Editing a minibinder against a Gemella HotDog protein

The target is a HotDog ACOT-type domain-containing protein from Gemella, possibly just one domain of it: MQEVMNYKDTRIENFHTIYPNHMNRHDTLFGGQTLYWLDDVQGLVIRRYTHLPFFTASIDTYQFLDVVHRHEALIINSYISRVGTRSVEIFAELSAFNHETRHTRLVGICFSTFAINRDTVLEKPLPKVEYTDEISKFVSSSYADRQSGKLSARQFCKEYLKYYNK

The starting binder has 64 residues: MKRYVLVVQIKNPDGTVVYQNRLTFPESEAEEALEFALEIAEDYKEYYGFDDDYTITVTVFEED

The two are predicted to dock like this:
């Protein structure tokens, strides 16, 4: 009875070229702009996953790993990383692409929780999500250790970079 | 089941990609994926004020 989706069918990958109106006074991408685009992408991930109305419950961790410069692009790759009873966790990888060198580097990592409104009737369980490659399996299976504190946000990023750089 | 990649790009007049959305989907969901991606690209173009000189391109190919 419970539906199963491939995590790739929840995934959104967005690319935004950075222009002067996105910059702070230090000539780097404004953190507020990054959070705006991140929230927008997460909404799209939810829309791919379900028609049910979800609301942001928390931004659980947000690691700013590097700055993004003028004439680079921000790439946000995001998908459902855990399914709860009335909630989901959404993972987002943020990368910077340099238009001149064509080099891409990790600049951020985010986990957020979205929940169904208390008043929404859930007539059947939320679809399960299956993870089919090493990196998505690492991200999804790390949930318990991230929640207990056995795997800190900094430690997660170090391990993630090993997959990212492959 | 065959899976596909859909890439939607908005380019400025000089050809620079200013926005991109990339999706993967199973063959059975191709029409829905296209509608979803194009709707988002048009919303983004309108919301951020890209004029008619900006172009939207769509590329679809089989995922290896």
């Amino acid at each position: 009875m419970q539906e199963v989706m491939n995590y790739k069918d929840t995934r959104i990958e967005n690319f935004h070229t950075i222009y002067p109106n996105h910059m702070n006074r230090h000539d780097t991408l404004f953190g507020g702009q990054t959070l705006y685009w991140l929230d927008d992408v997460q909404g799209l991930v939810i829309r791919r996953y379900t028609h049910l109305p979800f609301f942001t419950a928390s931004i659980d961790t947000y690691q700013f790993l590097d700055v993004v410069h003028r004439h680079e692009a921000l790439i946000i790759n995001s998908y459902i990383s855990r399914v709860g009873t009335r909630s989901v966790e959404i993972f987002a990888e943020l990368s910077a692409f340099n238009h001149e060198t064509r080099h891409t580097r990790l600049v951020g990592i985010c986990f957020s929780t979205f929940a169904i409104n208390r008043d929404t009737v859930l007539e059947k369980p939320l679809p399960k999500v299956e993870y089919t490659d090493e990196i998505s399996k690492f991200v999804s299976s790390s949930y318990a250790d991230r929640q207990s504190g056995k795997l800190s946000a900094r430690q997660f990023c170090k391990e993630y970079l090993k997959y990212y750089n492959k | 089941m065959k899976r596909y990649v859909l890439v939607v790009q908005i380019k400025n007049p000089d050809g620079t990609v200013v926005y991109q959305n990339r999706l993967t989907f199973p063959e059975s969901e191709a029409e829905e994926a296209l509608e979803f991606a194009l709707e988002i690209a048009e919303d983004y173009k309108e919301y951020y004020g890209f004029d008619d000189d900006y172009t939207i391109t769509v590329t679809v190919f089989e995922e290896d």

The site combines a target strand, from I12 to T17, with a helical surface bearing Y36, W37, D40, L44, R47 and R48. The target's K8, D9 and Y19 lie at its edges. The binder's second strand pairs with the target strand through backbone hydrogen bonds, while its helix rests against the helical surface. All structures and effects on binding here are computed, not measured.

Each trial edits the running best, which is initially the starting binder. Edits always refer to binder residues.

What does Q20->I + F25->Y do to the second strand? The pair is predicted to be deleterious. The binder's Q20 lay against the target's F15 and shared a backbone hydrogen bond with it, while the binder's F25 only grazed the target's D9 and R48. The variant cannot be placed reliably on the target, so its contacts offer no explanation.

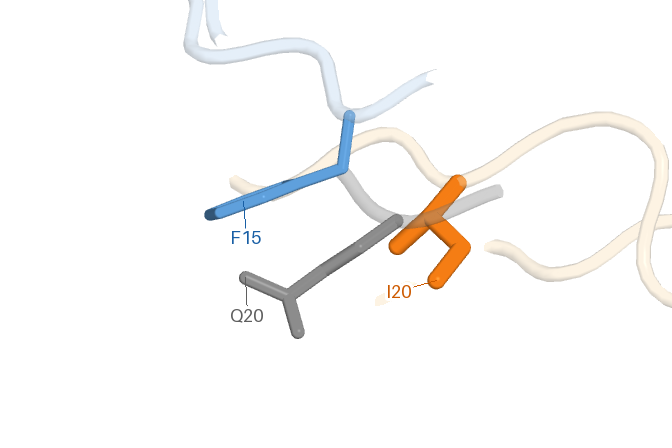
Q20->I beside the target's F15, with the old side chain gray, the new one orange and target residues blue. Each close-up shows one of several predicted models, with close polar atoms joined by dashes; a bond that most other predictions lack is treated as absent in the text.

How does T24->S fare on the same strand? It scores above the starting binder and becomes the running best. Serine keeps the hydroxyl of threonine and drops a methyl group. Either residue hydrogen-bonds to the target's R48 through its backbone, so the contacts do not explain the gain.

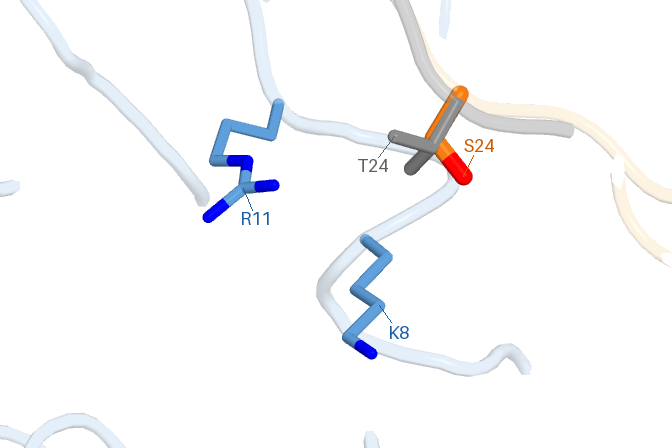
T24->S with the target's K8 and R11.

What about F25->A + E63->F, in the second strand and near the C terminus? This is expected to hurt badly, and no dependable bound structure emerges. The binder's E63 formed a salt bridge with the target's K8, which phenylalanine cannot do, and alanine removes the ring at position 25. Either change could be responsible.

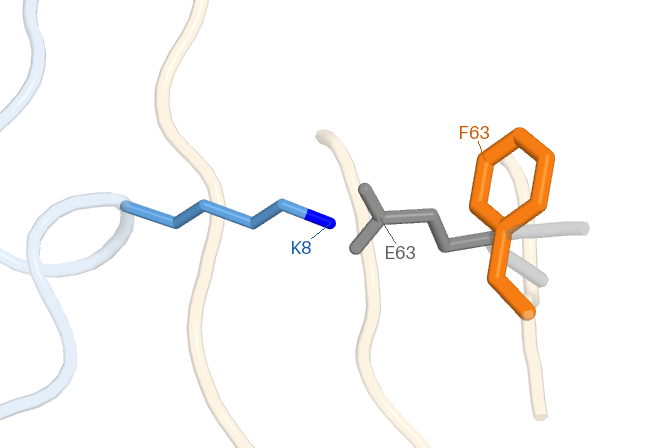
E63->F near the target's K8, with the variant laid onto the earlier design's pose.

Where does S24->D + F25->V + Y48->A, spanning strand and helix, leave the design? It scores far below the running best, with its placement uncertain. Previously the binder's S24 hydrogen-bonded to the target's R48, and the binder's Y48 to the target's W37. This is the third setback involving F25. Since that ring hardly meets the target, it may support the binder's own fold, though it has not been edited alone.

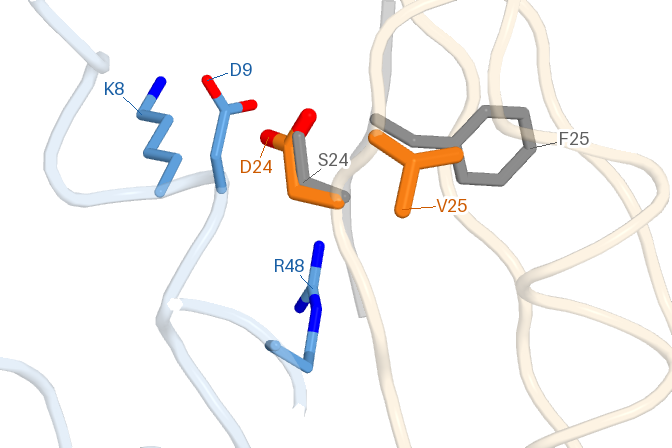
S24->D + F25->V with the target's K8, D9 and R48.

What happens with T16->I + E62->P, in a loop and the third strand? The combination is predicted to be deleterious. Binder position 16 only brushes the target's Y19 before and after, and position 62 has no lasting contact either way. The interface gives no reason for the drop, although proline lacks a backbone NH and could disturb the binder's sheet.

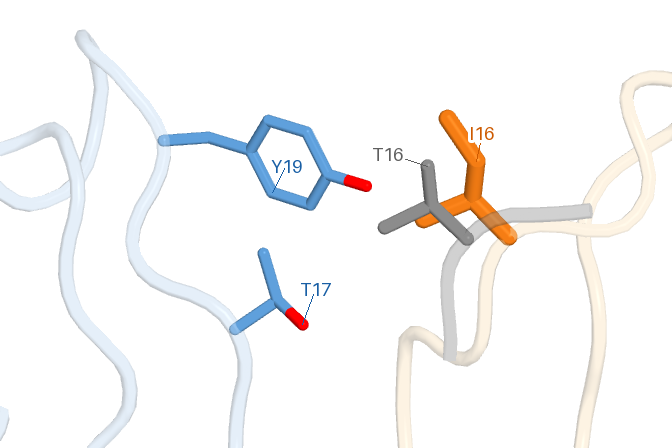
T16->I near the target's T17 and Y19.

How does the design respond to R22->K in the strand with E42->R + Y47->K in the helix? Together they are predicted to be beneficial, and all three carry forward. The binder's K22 preserves the backbone pairing and side-chain contact with the target's E13, and position 42 stays out of the interface. The binder's K47 touches the target's Y36, as tyrosine did, and adds a salt bridge to the target's D40.

Nearby, the binder's D43 pairs with the target's R47 and the binder's Y48 meets the target's Y36. The binder's Y19 loses a hydrogen bond to the target's N14, and its Y44 leaves the target's H16. Better charge matching along the helix is a plausible reason for the gain, but no edit is isolated.

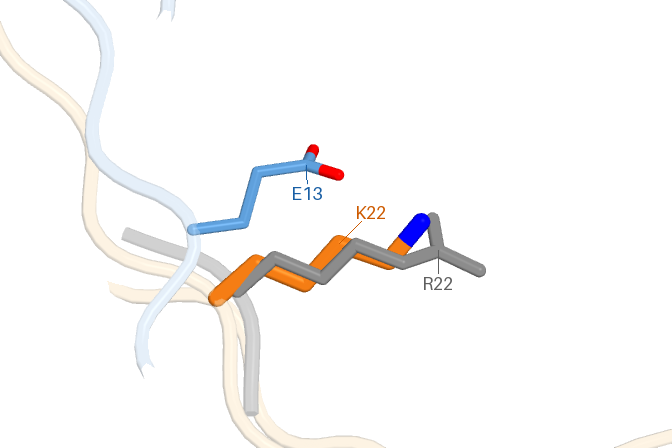
R22->K beside the target's E13.

What comes of A33->Y in the helix? It is expected to hurt. Alanine made no lasting contact, whereas tyrosine lies against the target's R48 and hydrogen-bonds to it. Meanwhile, the target's I12 trades the binder's F36 for L23, and the binder's D43 loses its salt bridge to the target's R47. In this setting, the rearrangement may cost more than the new contacts return.

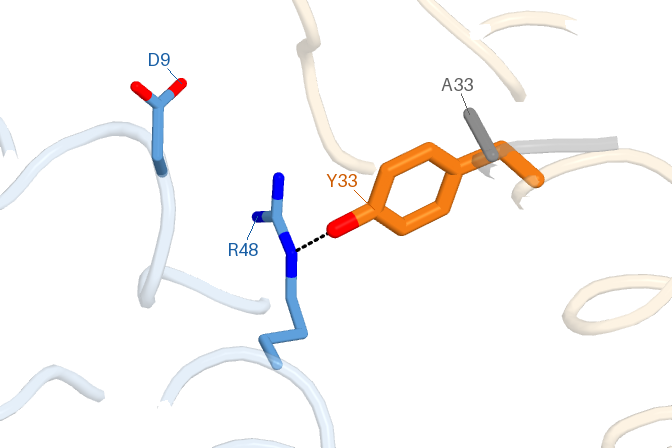
A33->Y with the target's D9 and R48.

Does L23->I in the second strand make a difference? It is predicted to be neutral and is not kept. Both isomers rest against the target's R48, whose long side chain offers some nonpolar surface. The binder's Y19 replaces Q20 as a partner for the target's N14, and the binder's F36 leaves the target's R47, with little net effect.

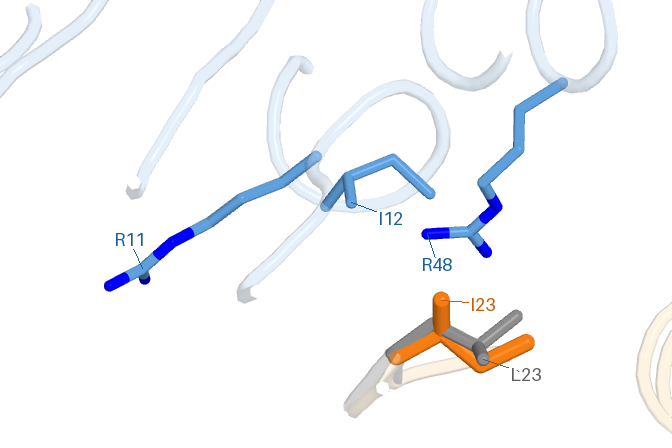
L23->I with the target's R11, I12 and R48.

What is the effect of R3->I + V18->P + K47->R, across two strands and the helix? The set is predicted to be strongly deleterious, and the model cannot settle on a binding arrangement. Isoleucine cannot keep the binder R3 salt bridge to the target's D9. The binder's V18 paired its backbone with the target's T17, a role that suits proline poorly. Both are plausible culprits, while arginine at least retains the charge that faced the target's D40.

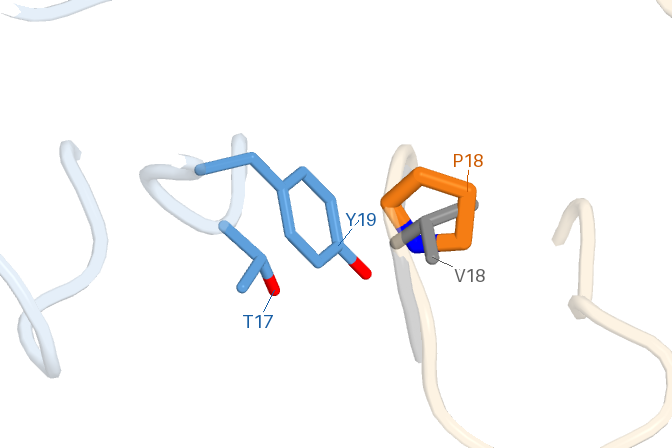
V18->P beside the target's T17 and Y19.

How about L23->H + D43->E, in strand and helix? The variant scores about level with the running best, which stands. Histidine keeps the contact with the target's R48 and also reaches its I12, while the longer acid preserves the salt bridge to the target's R47. The binder's Y19 again takes over from Q20 at the target's N14, and the binder's Y44 meets the target's D40. These extra contacts bring no clear predicted gain.

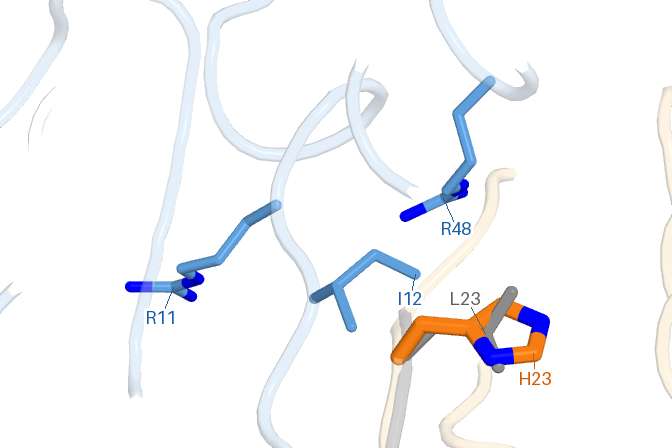
L23->H with the target's R11, I12 and R48.

What follows from V18->M + Q20->N in the strand, joined by F36->Y in the helix? A large loss in binding is predicted. Both strand positions keep their backbone pairing, but M18 loses contact with the target's Y19, and N20 loses a backbone hydrogen bond to the target's N14.

The binder's new Y36 hydrogen-bonds to the backbone of the target's L44, yet neither it nor the binder's I40 now nestles against that leucine. The binder's Y48 also leaves the target's Y36. New hydrogen bonds form elsewhere, but perhaps cannot offset the lost nonpolar contact. The three edits cannot be separated.

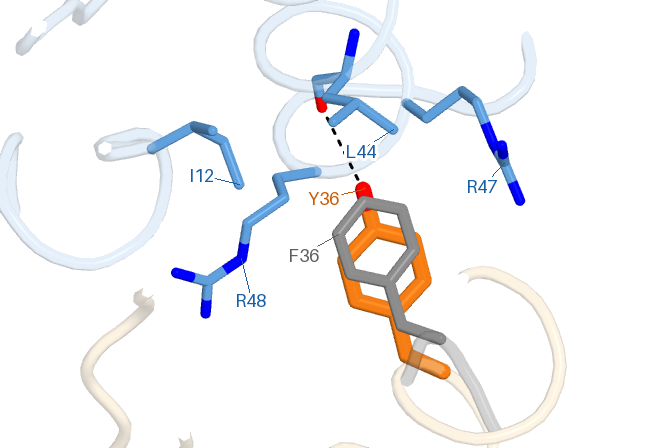
F36->Y among the target's I12, L44, R47 and R48.

How do the helix edits D43->E + Y48->A work together? They are expected to help, and both enter the running best. The binder's E43 maintains the salt bridge to the target's R47, while alanine gives up the tyrosine's contact with the target's Y36. The binder's Y44 returns to the target's H16 and its E63 pairs with the target's K8, although the binder's F36 leaves the target's L44.

Removing a bulky ring may let the helix settle differently. Both edits appeared earlier in combinations that did not improve the design, so the credit belongs to the pair.

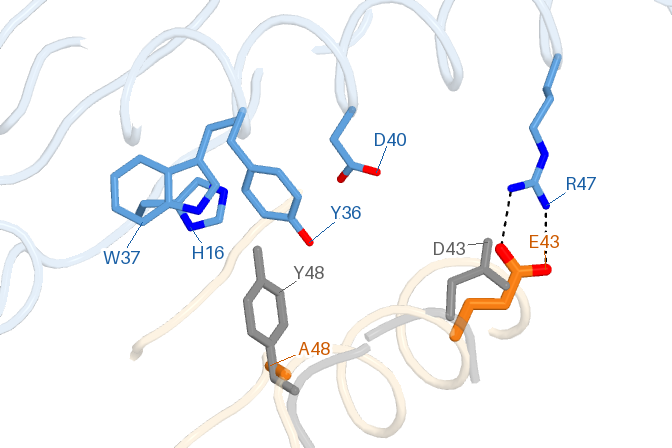
Y48->A + D43->E with the target's H16, Y36, W37, D40 and R47.

What does K47->R + E63->W do, in the helix and the tail? It scores below the running best. Arginine keeps the salt bridge to the target's D40 and adds a hydrogen bond to its Y36, and the binder's N21 reaches the target's I12. Tryptophan, however, gives up the salt bridge to the target's K8 and finds no steady replacement, making it the likelier cause.

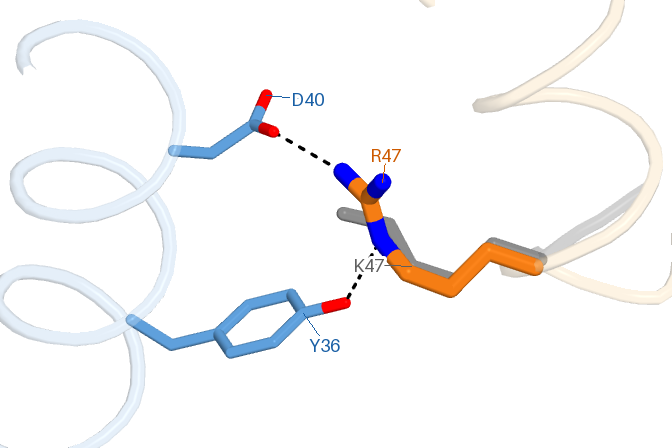
K47->R with the target's Y36 and D40.

And A33->Y + I40->A + K47->R, all in the helix? The trio is predicted to be neutral and is set aside. The binder's Y33 lies against the target's R48, the smaller A40 still touches the target's L44, and arginine again engages the target's Y36 and D40. The binder's F36 regains the target's L44, while its E63 loses the target's K8. Since A33->Y was unfavorable alone in an earlier design, its effect seems to depend on its surroundings.

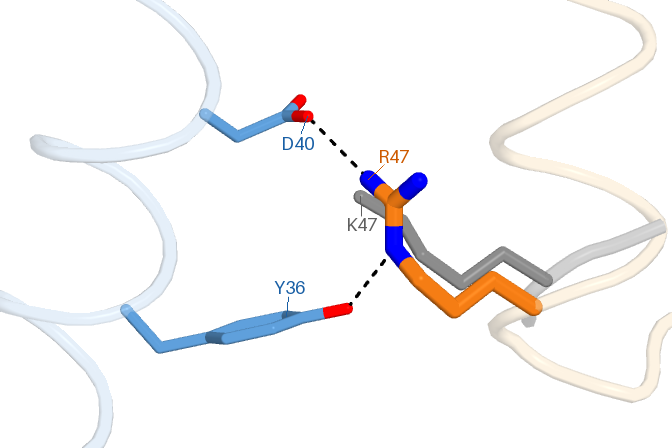
K47->R beside the target's Y36 and D40.

What happens with Y19->Q in the strand and E39->N + Y44->F in the helix? These are expected to hurt. Glutamine still touches the target's H16, but uncharged N39 gives up a salt bridge and only skims the target's R47. Without its hydroxyl, binder residue 44 loses a hydrogen bond to the target's W37, and its contact with the target's H16 goes too. Contacts with the target's Y19 and K8 also lapse. The lost polar pairings may contribute, though none is tested alone.

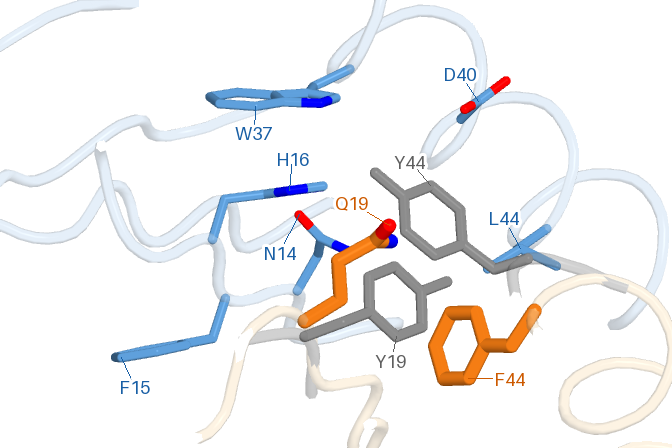
Y19->Q + Y44->F with the target's N14, F15, H16, W37, D40 and L44.

Does T59->E in the third strand matter? Its predicted effect is neutral, and threonine stays. Neither side chain makes a lasting contact with the target, so the added charge has no partner there.

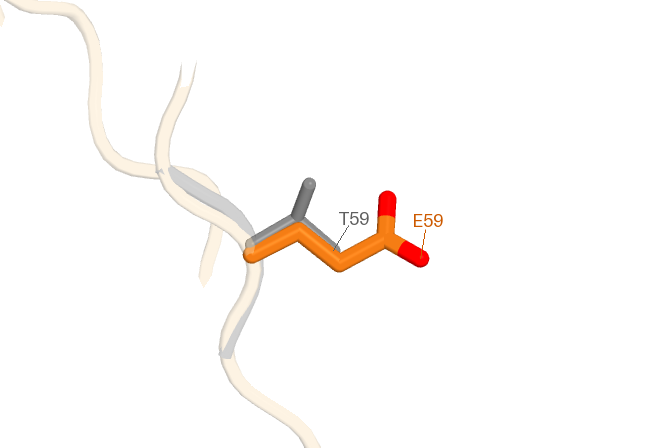
T59->E, with no target residue close enough to be drawn.

What does Q20->Y bring to the second strand? It is predicted to be beneficial and joins the running best. Tyrosine keeps the backbone hydrogen bonds to the target's N14 and F15 and still lies against F15. It also reaches the target's E13, touching it and forming a hydrogen bond, while the binder's Y44 gains a hydrogen bond to the target's H16.

A long aromatic side chain with a polar tip seems suited to spanning the target's F15 and E13. The shorter isoleucine and asparagine would have less reach, though both were tried alongside other edits.

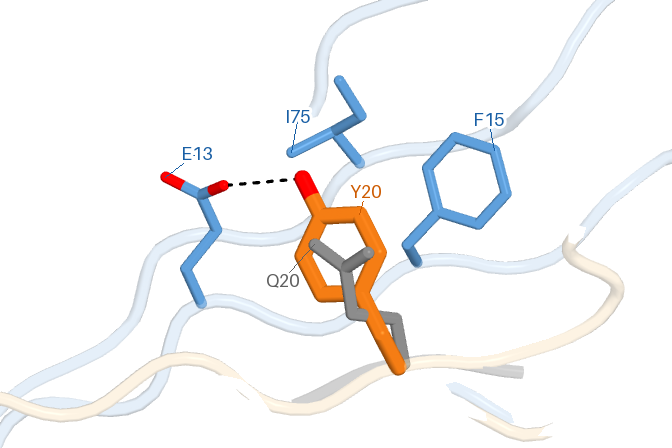
Q20->Y with the target's E13, F15 and I75.

How does F25->I + E43->Q, in strand and helix, compare? It scores far below the running best. Isoleucine only grazes the target's R48 and no longer brushes its D9. Glutamine resembles glutamate in shape but lacks the charge, and the salt bridge to the target's R47 disappears. That loss may matter, but so may the missing ring, as every variant replacing F25 has fared poorly.

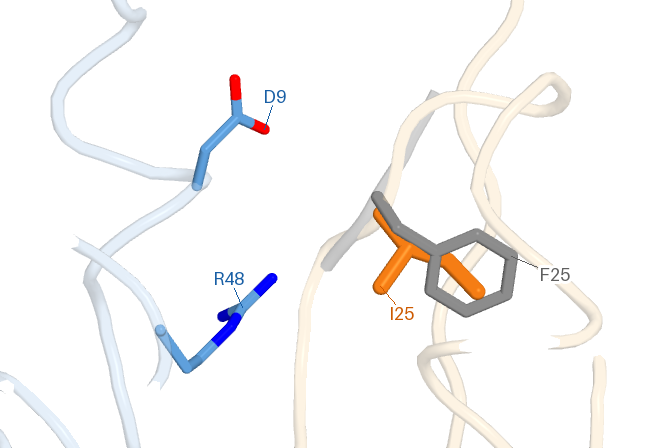
F25->I near the target's D9 and R48.

What about reversing a charge on the helix with K47->E? The edit is predicted to be deleterious. Glutamate hydrogen-bonds to the target's Y36, but the salt bridge to the target's D40 is gone and two acids now sit near each other. As the only edit, it suggests that this spot prefers a positive charge to a negative one.

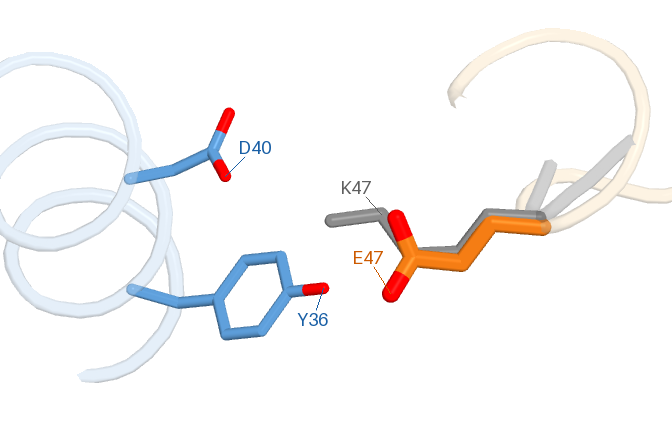
K47->E with the target's Y36 and D40.

The overall best design carries Q20->Y + R22->K + T24->S + E42->R + D43->E + Y47->K + Y48->A. It scores far above the start, and its interface is modelled with confidence: MKRYVLVVQIKNPDGTVVYYNKLSFPESEAEEALEFALEIAREYKEKAGFDDDYTITVTVFEED

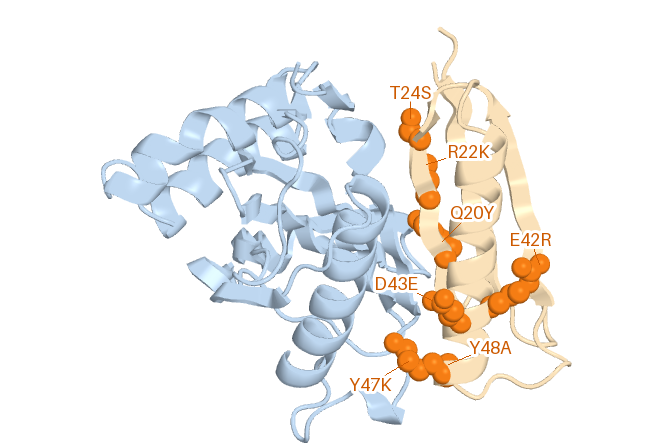
The final complex, with the target pale blue, the binder pale orange and side chains that differ from the start as orange spheres.

Against this target, the predictions favor a binder strand whose positions 18, 20 and 22 pair their backbones with the target's T17, F15 and E13. Tyrosine at binder position 20 adds side-chain contact across F15 and E13. Serine is preferred to threonine at 24, while position 23 accepts several shapes against the target's R48.

On the binder's helix, the predictions favor acids at 39 and 43 facing the target's R47, and a basic residue at 47 facing the target's D40. The best design also keeps the binder's F36 against the target's R47 and R48, I40 against the target's L44, and Y44 at the target's H16, with a small residue at binder position 48. At the edge, the binder's R3 and E63 complement the target's D9 and K8.

The clearest thing to avoid is an acid facing the target's D40. Evidence from combined edits also argues against putting proline in the binder's strands, neutralizing the acids that face the target's R47, placing an aromatic residue at binder position 63, or replacing the binder's F25, however little it touches the target.